# Nanobody mutations at an acidic loop of CutA

An aspartate on a loop, with a tyrosine on one side and a glutamate on the other, marked this site on the bacterial divalent-cation tolerance protein CutA. The site also took in parts of nearby helices and a tryptophan on a strand. All structures and binding effects described here were inferred by computation, and none was observed experimentally.

Target sequence: MAHALVITTTDSADVAGQLAEAAVRERLAACAQVLGPVTSTYRWQGRVETAQEFQVHFKTARPDELIAHLGAAHPYDEPELISVPITGGSPGYLAWLTAESGA

Starting nanobody: EVQLVESGGGLVQAGGSLGLSCSASGLTVSDYAMGWYRQAPGKQREFVARIKSNGLTIYADTVKGRFTISRDNAKNTVYLQMNSLKPEDTAVYYCSSQRGSYGAYWGQGTLVTVSS

Predicted starting complex, target first:
């Protein structure tokens, strides 16, 4: 049973909120936090570019299923969509996380 | 080489309608998420609508119910039908093909002006 922080990024606060709400409603994440705006800096076609974006941080016991859902729902063709393992936490919180994002 | 060319912009009165087109070359519009963004003077470019390769559509909350994105795969063209236009919809509208969080292809833009 793997607890994970899943992170994705989008250029619309509305879409970030939609992704967060859907994942929690579907019990694919126990909670989701929308962060931003952030300034993303990246190289594209030989140029350093910036964009204003919003991150969504999901806590889940089902990272693989959540990632599949987010990939299908995400507005980008190739979104930032990564999983970071939660290696520890308070027992009550981790139990809640499992209860609210378990199959 | 990917090229996206927008057309259909113009002056329209509030409450009116306008249809935008985005003609694509160098990519097949049904293979990618295609989108519309807009940028008002002095503001950052903002998301308007997207149609994914599977046909799913996504809209910004401010345009839901008024704007419709669609595509014609035979013409390799993406459309934005804008109804019930408001002065705050005034912007340069850009077609996009999103490749990922590391950038996108953009058109040159088409100006839409909504007068009160």
């Amino acid at each position: 049973m793997a607890h994970a922080l899943v992170i994705t990024t989008t250029d619309s606060a509305d879409v970030a909120g939609q992704l967060a709400e859907a994942a929690v409603r579907e019990r694919l994440a126990a909670c989701a936090q929308v962060l931003g705006p952030v300034t993303s800096t990246y190289r594209w076609q030989g140029r350093v570019e910036t964009a204003q974006e919003f991150q969504v941080h999901f806590k889940t016991a089902r990272p693989d299923e959540l990632i599949a859902h987010l990939g299908a729902a995400h507005p980008y063709d190739e979104p930032e969509l990564i999983s970071v393992p939660i290696t520890g936490g308070s027992p009550g919180y981790l139990a809640w996380l499992t209860a609210e994002s378990g199959a | 080489e990917v090229q996206l060319v927008e057309s259909g912009g113009g002056l329209v009165q509030a409450g009116g309608s306008l249809g935008l087109s985005c003609s694509a070359s160098g990519l097949t519009v049904s293979d990618y998420a295609m989108g519309w963004y807009r940028q008002a003077p002095g503001k950052q470019r903002e998301f308007v609508a997207r149609i994914k390769s599977n046909g799913l559509t996504i809209y910004a909350d401010t345009v839901k119910g008024r704007f419709t994105i669609s595509r014609d795969n035979a013409k390799n063209t993406v459309y934005l039908q804008m109804n019930s236009l408001k002065p705050e919809d005034t912007a340069v509208y850009y077609c996009s093909s999103q490749r990922g969080s590391y950038g996108a292809y953009w058109g040159q833009g088409t100006l839409v002006t909504v007068s009160s």

Numbering runs sequentially along each chain and follows no antibody scheme.

In the starting model, the binder's CDR1 met target D77 through Y32 and A33. In CDR2, R50 and K52 hydrogen-bonded to the target backbone between G71 and P75, while CDR3 lay against target E78 and W44. The framework took part too, with binder Y37 on target D11 and binder F47 on target S12 and V15. Each trial mutated the working design, the best one up to that point.

## Trial 1: Q to N at position 98

Against the starting design, the variant with Q to N at position 98 lost on predicted affinity. This CDR3 glutamine had only grazed target D77, yet shortening it by a methylene left no reliable model of the complex. So faint a contact did not explain the loss. The glutamine stayed.

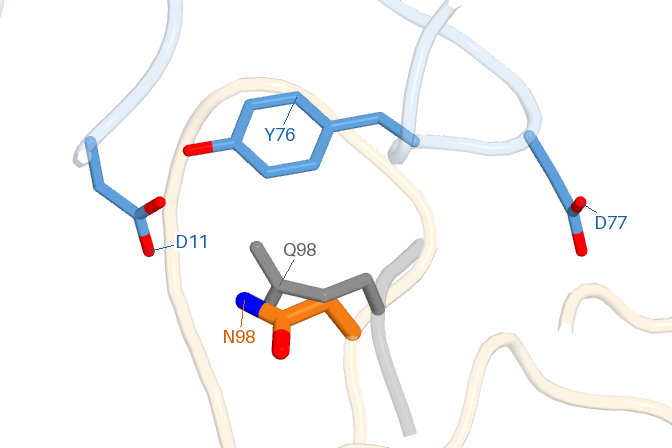
Q to N at position 98 is shown near target D11, Y76 and D77, with the old side chain gray, the new one orange and target residues blue. The close-ups each come from a single predicted structure, whose polar contacts are dashed; only those that persist from model to model count as bonds in the text.

## Trial 2: S to A at position 101 and G to P at position 103

Carrying S to A at position 101 and G to P at position 103, the binder was predicted to attach less firmly. In CDR3, S101 had packed against the target's acidic loop and hydrogen-bonded to its backbone at E78 and E80, while G103 skimmed target Y42 and W44. The variant could not be placed with confidence and was dropped. Either the missing hydroxyl or proline's restriction of the backbone could have been responsible.

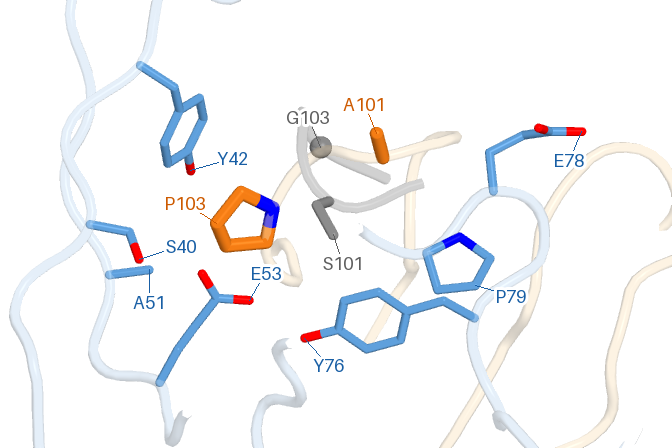
S to A at position 101 and G to P at position 103 are shown with target Y42, Y76, E78 and P79.

## Trial 3: G to R at position 100

The G to R mutation at position 100 boosted predicted affinity and entered the working design. Glycine had hardly reached target Y76 and E78, whereas arginine gave CDR3 a side chain to rest against E78. Its positive charge plausibly suited the acidic loop, although no salt bridge appeared.

Other contacts shifted too. Binder S53 gained hydrogen bonds to target D77 as binder Y32 lost its packing there, and binder Y102 moved from target W44 and E78 to Y42. The gain may have owed something to this rearrangement.

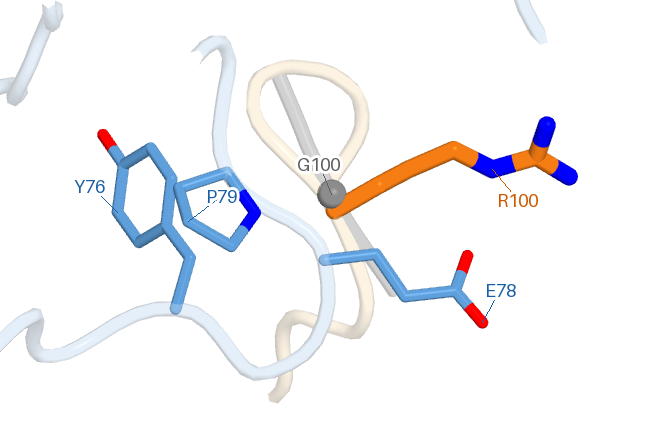
G to R at position 100 is shown beside target Y76, E78 and P79.

## Trial 4: Q to R at position 98

The variant with Q to R at position 98 lost to the working design on computed affinity. The glutamine by now lay against target Y76. Arginine kept that packing and added a salt bridge to target D11, so the contacts did not account for the loss. Stripping water from paired charges can cost more than the pairing returns, which may have applied here. The mutation was set aside.

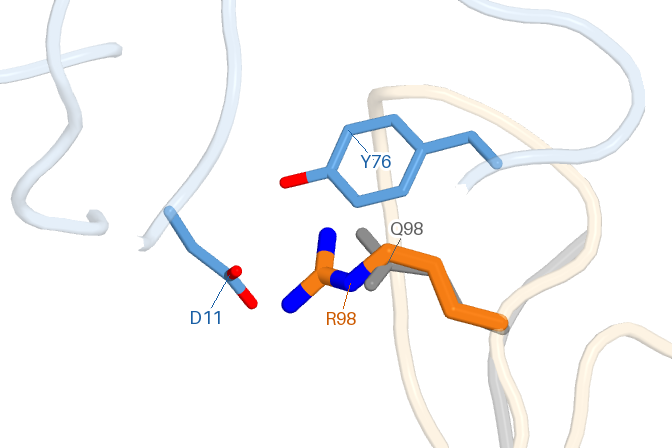
Q to R at position 98 is shown with target D11 and Y76.

## Trial 5: T to L at position 28 and R to Y at position 100

With T to L at position 28 and R to Y at position 100, the binder was expected to hold the target less firmly. T28 in CDR1 had made no lasting contact, while R100 had leaned on target E78. No dependable pose emerged, and neither mutation was kept. Removing a positive charge beside the acidic loop was a plausible cause, though an effect of leucine on CDR1 could not be excluded.

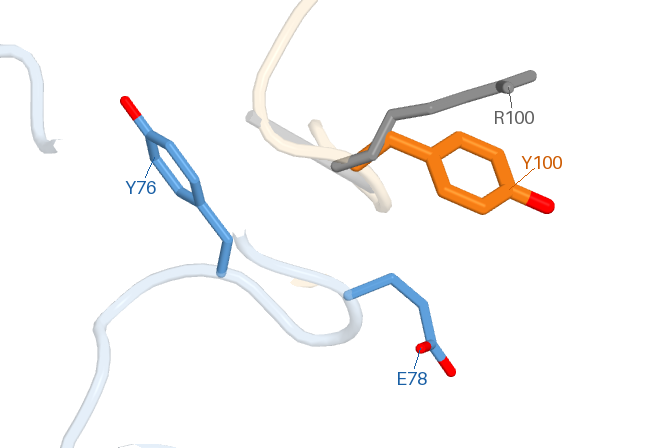
R to Y at position 100 is shown near target Y76 and E78.

## Trial 6: A to G at position 104

The A to G mutation at position 104 compromised predicted affinity and was not adopted. Both residues merely brushed target W44, but with glycine, binder Q98 lost its packing against target Y76. Glycine allows more backbone conformations, so it may have loosened CDR3 in this sequence.

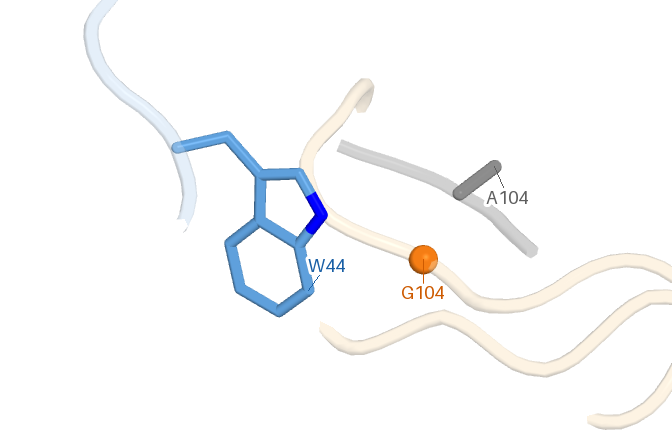
A to G at position 104 is shown beside target W44.

## Trial 7: Q to R at position 98 and R to Y at position 99

Against the working design, the variant with Q to R at position 98 and R to Y at position 99 lost on modelled affinity. Binder R98 again paired with target D11. The tyrosine preserved position 99's backbone hydrogen bonds with target D77 and E78 and added packing against both. Binder Y105, however, lost its hydrogen bond to target Q45. The mixed changes gave no clear explanation, and the pair was discarded.

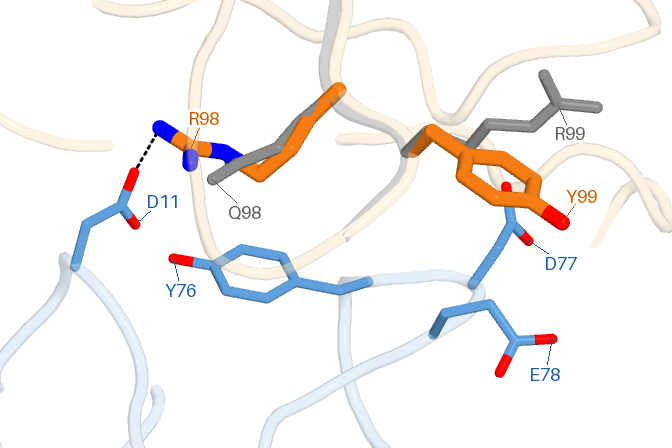
Q to R at position 98 and R to Y at position 99 are shown with target D11, Y76, D77 and E78.

## Trial 8: S to A at position 53 and R to Y at position 100

Carrying S to A at position 53 and R to Y at position 100, the binder was predicted to attach far less firmly. The mutations removed a CDR2 hydroxyl bonded to target D77 and the arginine lying on target E78, and the resulting pose was uncertain. Weakening both holds on the acidic loop probably caused the loss, though their shares could not be separated. Neither was kept.

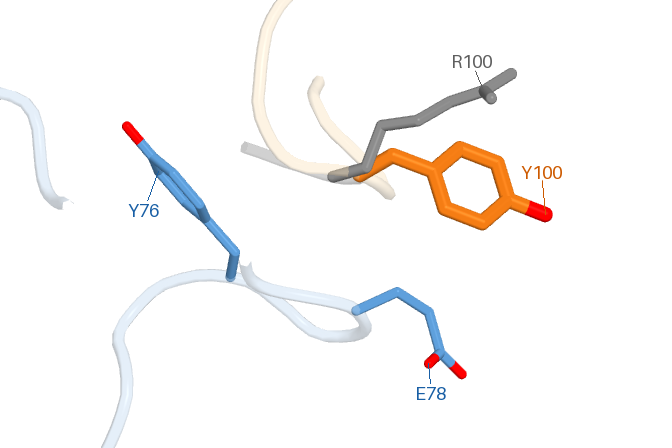
R to Y at position 100 is shown alongside target Y76 and E78.

## Trial 9: L to Y at position 56, Q to R at position 98 and A to G at position 104

Together, L to Y at position 56, Q to R at position 98 and A to G at position 104 compromised computed affinity. The CDR2 tyrosine reached target A73, where leucine had only skimmed A72. Binder R98 bridged to target D11, and G104 remained at the edge of target W44. Binder S53 lost its backbone hydrogen bond to target D77, which may have outweighed the additions. The working design stood.

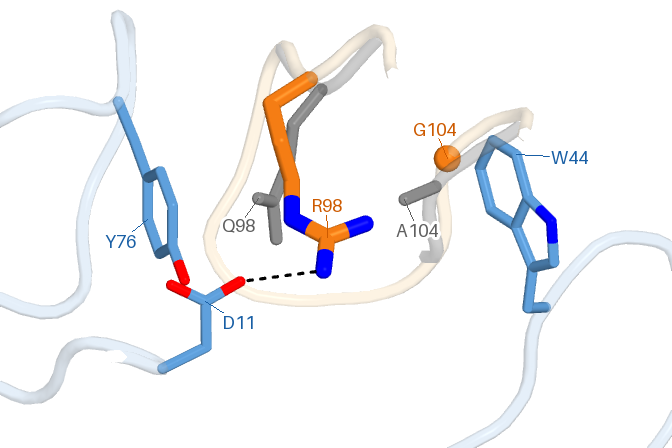
Q to R at position 98 and A to G at position 104 are shown with target D11, W44 and Y76.

## Trial 10: S to T at position 53, R to Y at position 99 and A to G at position 104

The variant with S to T at position 53, R to Y at position 99 and A to G at position 104 won by a wide margin on predicted affinity and became the working design. Threonine retained serine's hydrogen bonds to target D77 and, with an extra methyl group, also packed against it. Binder Y99 settled against target W44, giving up the backbone pairing that R99 had made with target D77 and E78. Binder R100 took over the pairing with E78, while G104 still only brushed target W44.

Further off, binder F47 shifted from target S12 to P75, binder K52 lost some contact with target A72 and H74, and binder E46 approached the like charge of target D14. Glycine had lost alone and Y99 had lost beside R98, so the mutations may have cooperated to reseat CDR3. None could be credited individually.

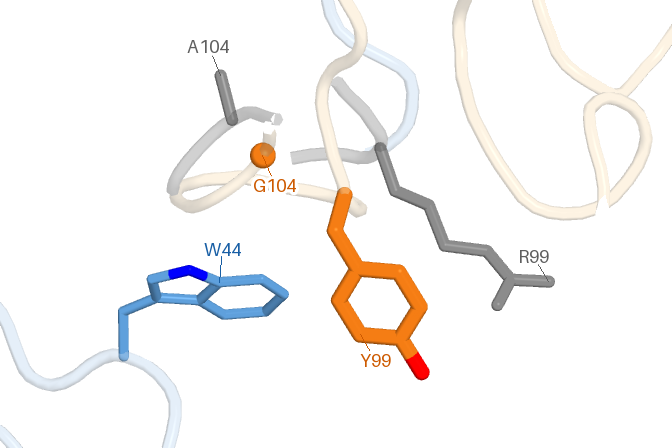
R to Y at position 99 and A to G at position 104 are shown near target W44.

## Trial 11: Y to F at position 99, S to A at position 101 and Y to V at position 102

With Y to F at position 99, S to A at position 101 and Y to V at position 102, the binder was expected to attach much less firmly. Each mutation removed a CDR3 hydroxyl. F99 still met target W44 and paired with the acidic loop's backbone. A101 gave up serine's bond to the target E78 backbone for contacts with Y42, E53 and Y76. V102 kept target Y42 and reached E49, but lost S40 and the hydrogen bond to E53. The new contacts apparently did not replace the polar ones, and the variant was dropped.

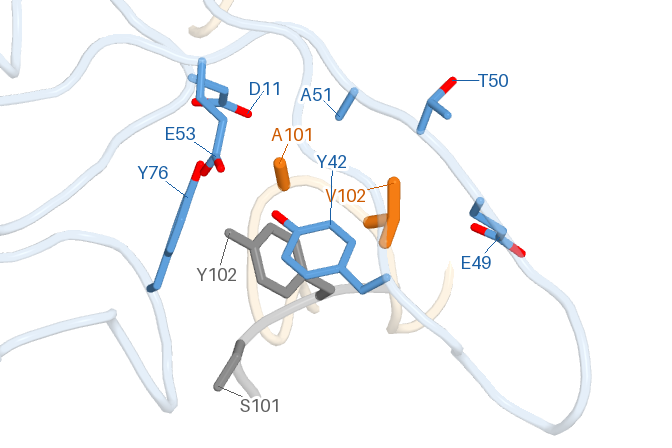
S to A at position 101 and Y to V at position 102 are shown with target Y42, E49, E53 and Y76.

## Trial 12: T to D at position 53

The T to D mutation at position 53 severely compromised predicted affinity. Threonine had both packed against and hydrogen-bonded to target D77, whereas aspartate made no stable contact. Binder F47 also left target P75, and binder D61 stopped packing against target Q18. The likely cause was replacing a hydrogen-bond donor with a carboxylate that repelled D77. Threonine stayed.

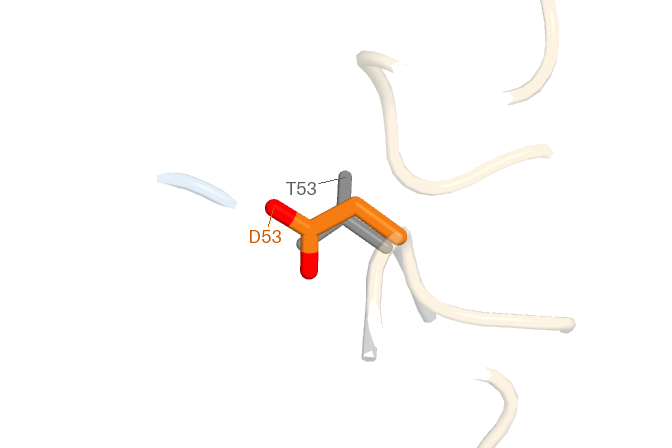
T to D at position 53 is shown with the old binder laid onto the new pose and no target residue near enough to draw.

## Trial 13: Y to F at position 59, R to K at position 100 and G to K at position 103

The variant with Y to F at position 59, R to K at position 100 and G to K at position 103 lost heavily on modelled affinity. Binder F59 gained a backbone hydrogen bond to target Q18. K100 still lay on target E78 but lacked the backbone pairing, and K103 reached target D11 and A51. Binder Y102 left target S40 and E53 for W44. Added positive charge was not enough, perhaps because a long side chain in place of glycine displaced CDR3. Nothing was carried forward.

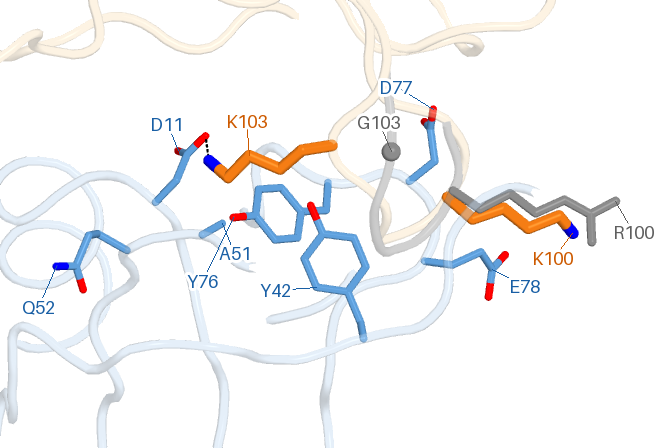
R to K at position 100 and G to K at position 103 are shown with target D11, A51, D77 and E78.

## Trial 14: N to D at position 54 and Q to R at position 98

Carrying N to D at position 54 and Q to R at position 98, the binder was predicted to attach far less firmly. N54 had made no persistent contact, and Q98 had rested on target Y76. The variant gave no trustworthy pose and was discarded. A negative charge next to binder T53 might have repelled the acidic loop, but no contacts were available to support that reading.

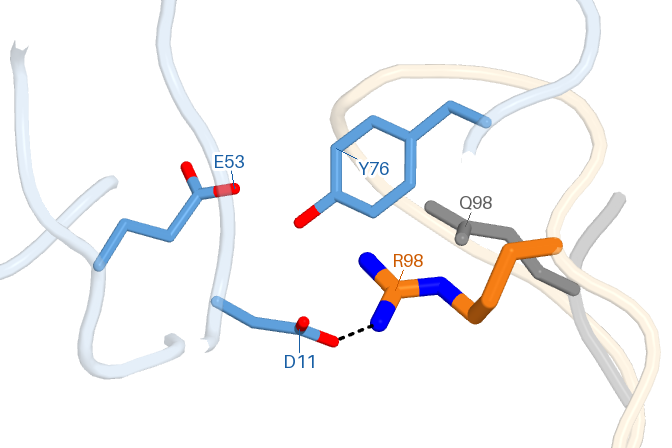
Q to R at position 98 is shown near target D11, E53 and Y76.

## Trial 15: R to F at position 50, I to V at position 58 and Y to N at position 105

The mutations R to F at position 50, I to V at position 58 and Y to N at position 105 sharply reduced computed affinity. F50 kept contact with target P75 and added H74, but the shorter V58 lost target A73 and P75. N105 gave up both the packing on target W44 and the bond to Q45, and binder T53 lost its backbone bond to target D77. Poorer coverage of the proline and tryptophan plausibly contributed. The working design was unchanged.

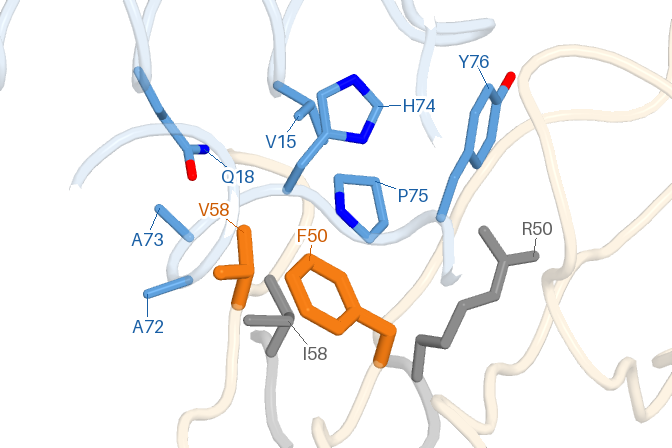
R to F at position 50 and I to V at position 58 are shown with target V15, Q18, A73, H74 and P75.

## Trial 16: L to F at position 56, Y to R at position 59 and Y to F at position 102

Against the working design, the variant with L to F at position 56, Y to R at position 59 and Y to F at position 102 lost on predicted affinity. F56 reached target A73, and the backbone of R59 bonded to target Q18. F102 preserved the ring's packing but could not hydrogen-bond to target E53, while binder R100 switched its backbone pairing from target E78 to D77. The missing hydroxyl was a reasonable suspect, though it was not tested alone. The variant was set aside.

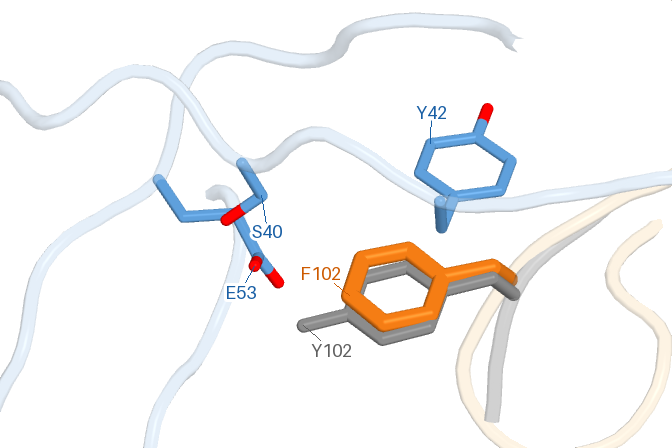
Y to F at position 102 is shown beside target S40, Y42 and E53.

## Trial 17: R to Q at position 50 and Q to W at position 98

With R to Q at position 50 and Q to W at position 98, the binder was expected to hold on much less firmly. The original residues had lain against target P75 and Y76, respectively, and the variant could not be positioned reliably. Tryptophan may have crowded the loop, or glutamine may have lacked arginine's reach and charge. Neither was retained.

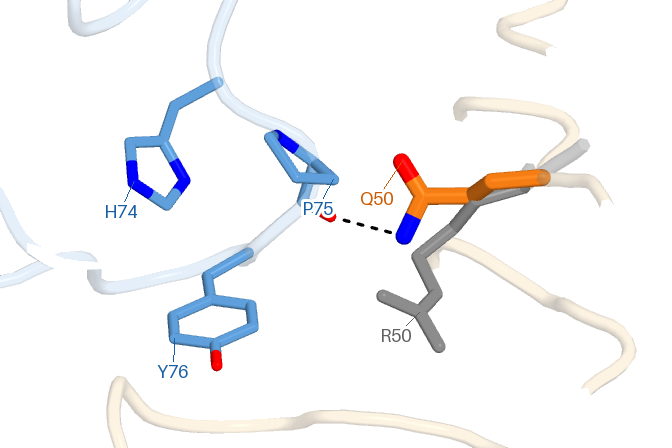
R to Q at position 50 is shown with target H74, P75 and Y76.

## Trial 18: Y to L at position 59 and Q to R at position 98

The mutations Y to L at position 59 and Q to R at position 98 boosted predicted affinity, and both joined the working design. L59 made a backbone hydrogen bond to target Q18, which tyrosine had scarcely touched. R98 bridged to target D11 while staying on Y76, and binder I58 gained packing against target H74.

Both the salt bridge and the Q18 bond had also appeared in losing variants, so neither explained the gain alone. Leucine, the reseated CDR3 around R98, or both may have made the difference.

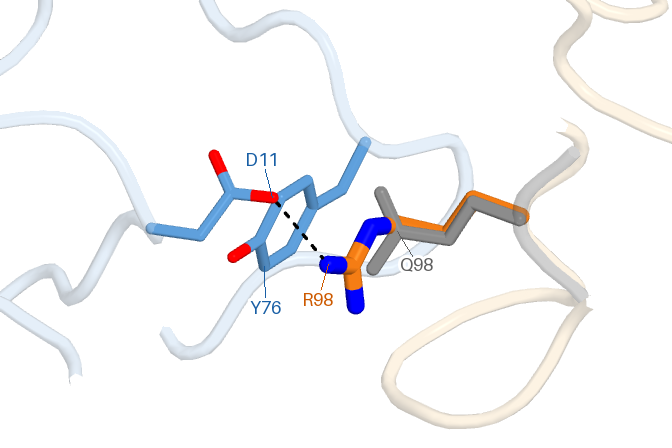
Q to R at position 98 is shown alongside target D11 and Y76.

## Trial 19: T to S at position 53, R to F at position 100 and G to A at position 104

The variant with T to S at position 53, R to F at position 100 and G to A at position 104 lost by a wide margin on computed affinity. It removed a methyl group beside target D77, a positive charge beside E78 and backbone freedom near W44. No credible pose remained to show which mattered most, and the variant was dropped.

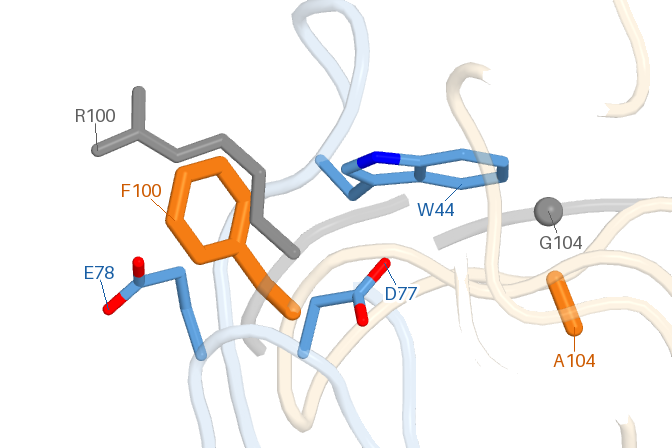
R to F at position 100 and G to A at position 104 are shown with target W44, D77 and E78.

## The final design

The best design came from trial 18 and was predicted to bind far more strongly than the start, with a confidently modelled interface. Its new residues were T53, L59, R98, Y99, R100 and G104.

Final sequence: EVQLVESGGGLVQAGGSLGLSCSASGLTVSDYAMGWYRQAPGKQREFVARIKTNGLTILADTVKGRFTISRDNAKNTVYLQMNSLKPEDTAVYYCSSRYRSYGGYWGQGTLVTVSS

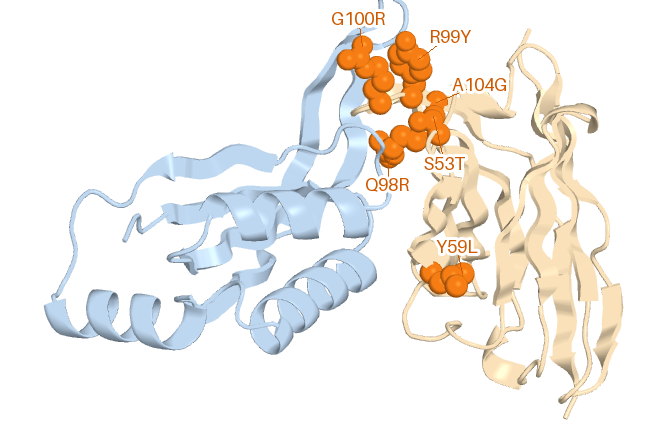
The whole final complex is shown with the target pale blue, the binder pale orange and side chains that differ from the start as orange spheres.

## What CutA wanted from a binder

The predictions favored a close hold on the target's acidic loop: a small hydroxyl-bearing residue at binder position 53 for D77, and arginine at position 100 for E78. These preferences had the clearest support, from single mutations. Binder F47, R50, K52 and I58 surrounded target P75, and binder S101 bonded to the loop's backbone.

They also favored CDR3 tyrosines, though on the evidence of combined mutations. Binder Y99 and Y105 covered target W44, while Y102 offered a ring to target Y42 and a hydroxyl to E53. Arginine at binder position 98 and glycine at 104 each lost alone and were favored only in particular combinations.

The predictions argued against an acid at binder position 53 and, less certainly, at 54. Every variant with an aromatic residue at position 100, or a replacement for S101, Y102 or G103, also lost, although each carried other mutations. Extra peripheral contacts did not rescue variants whose modelled hold on target D77 and E78 had weakened.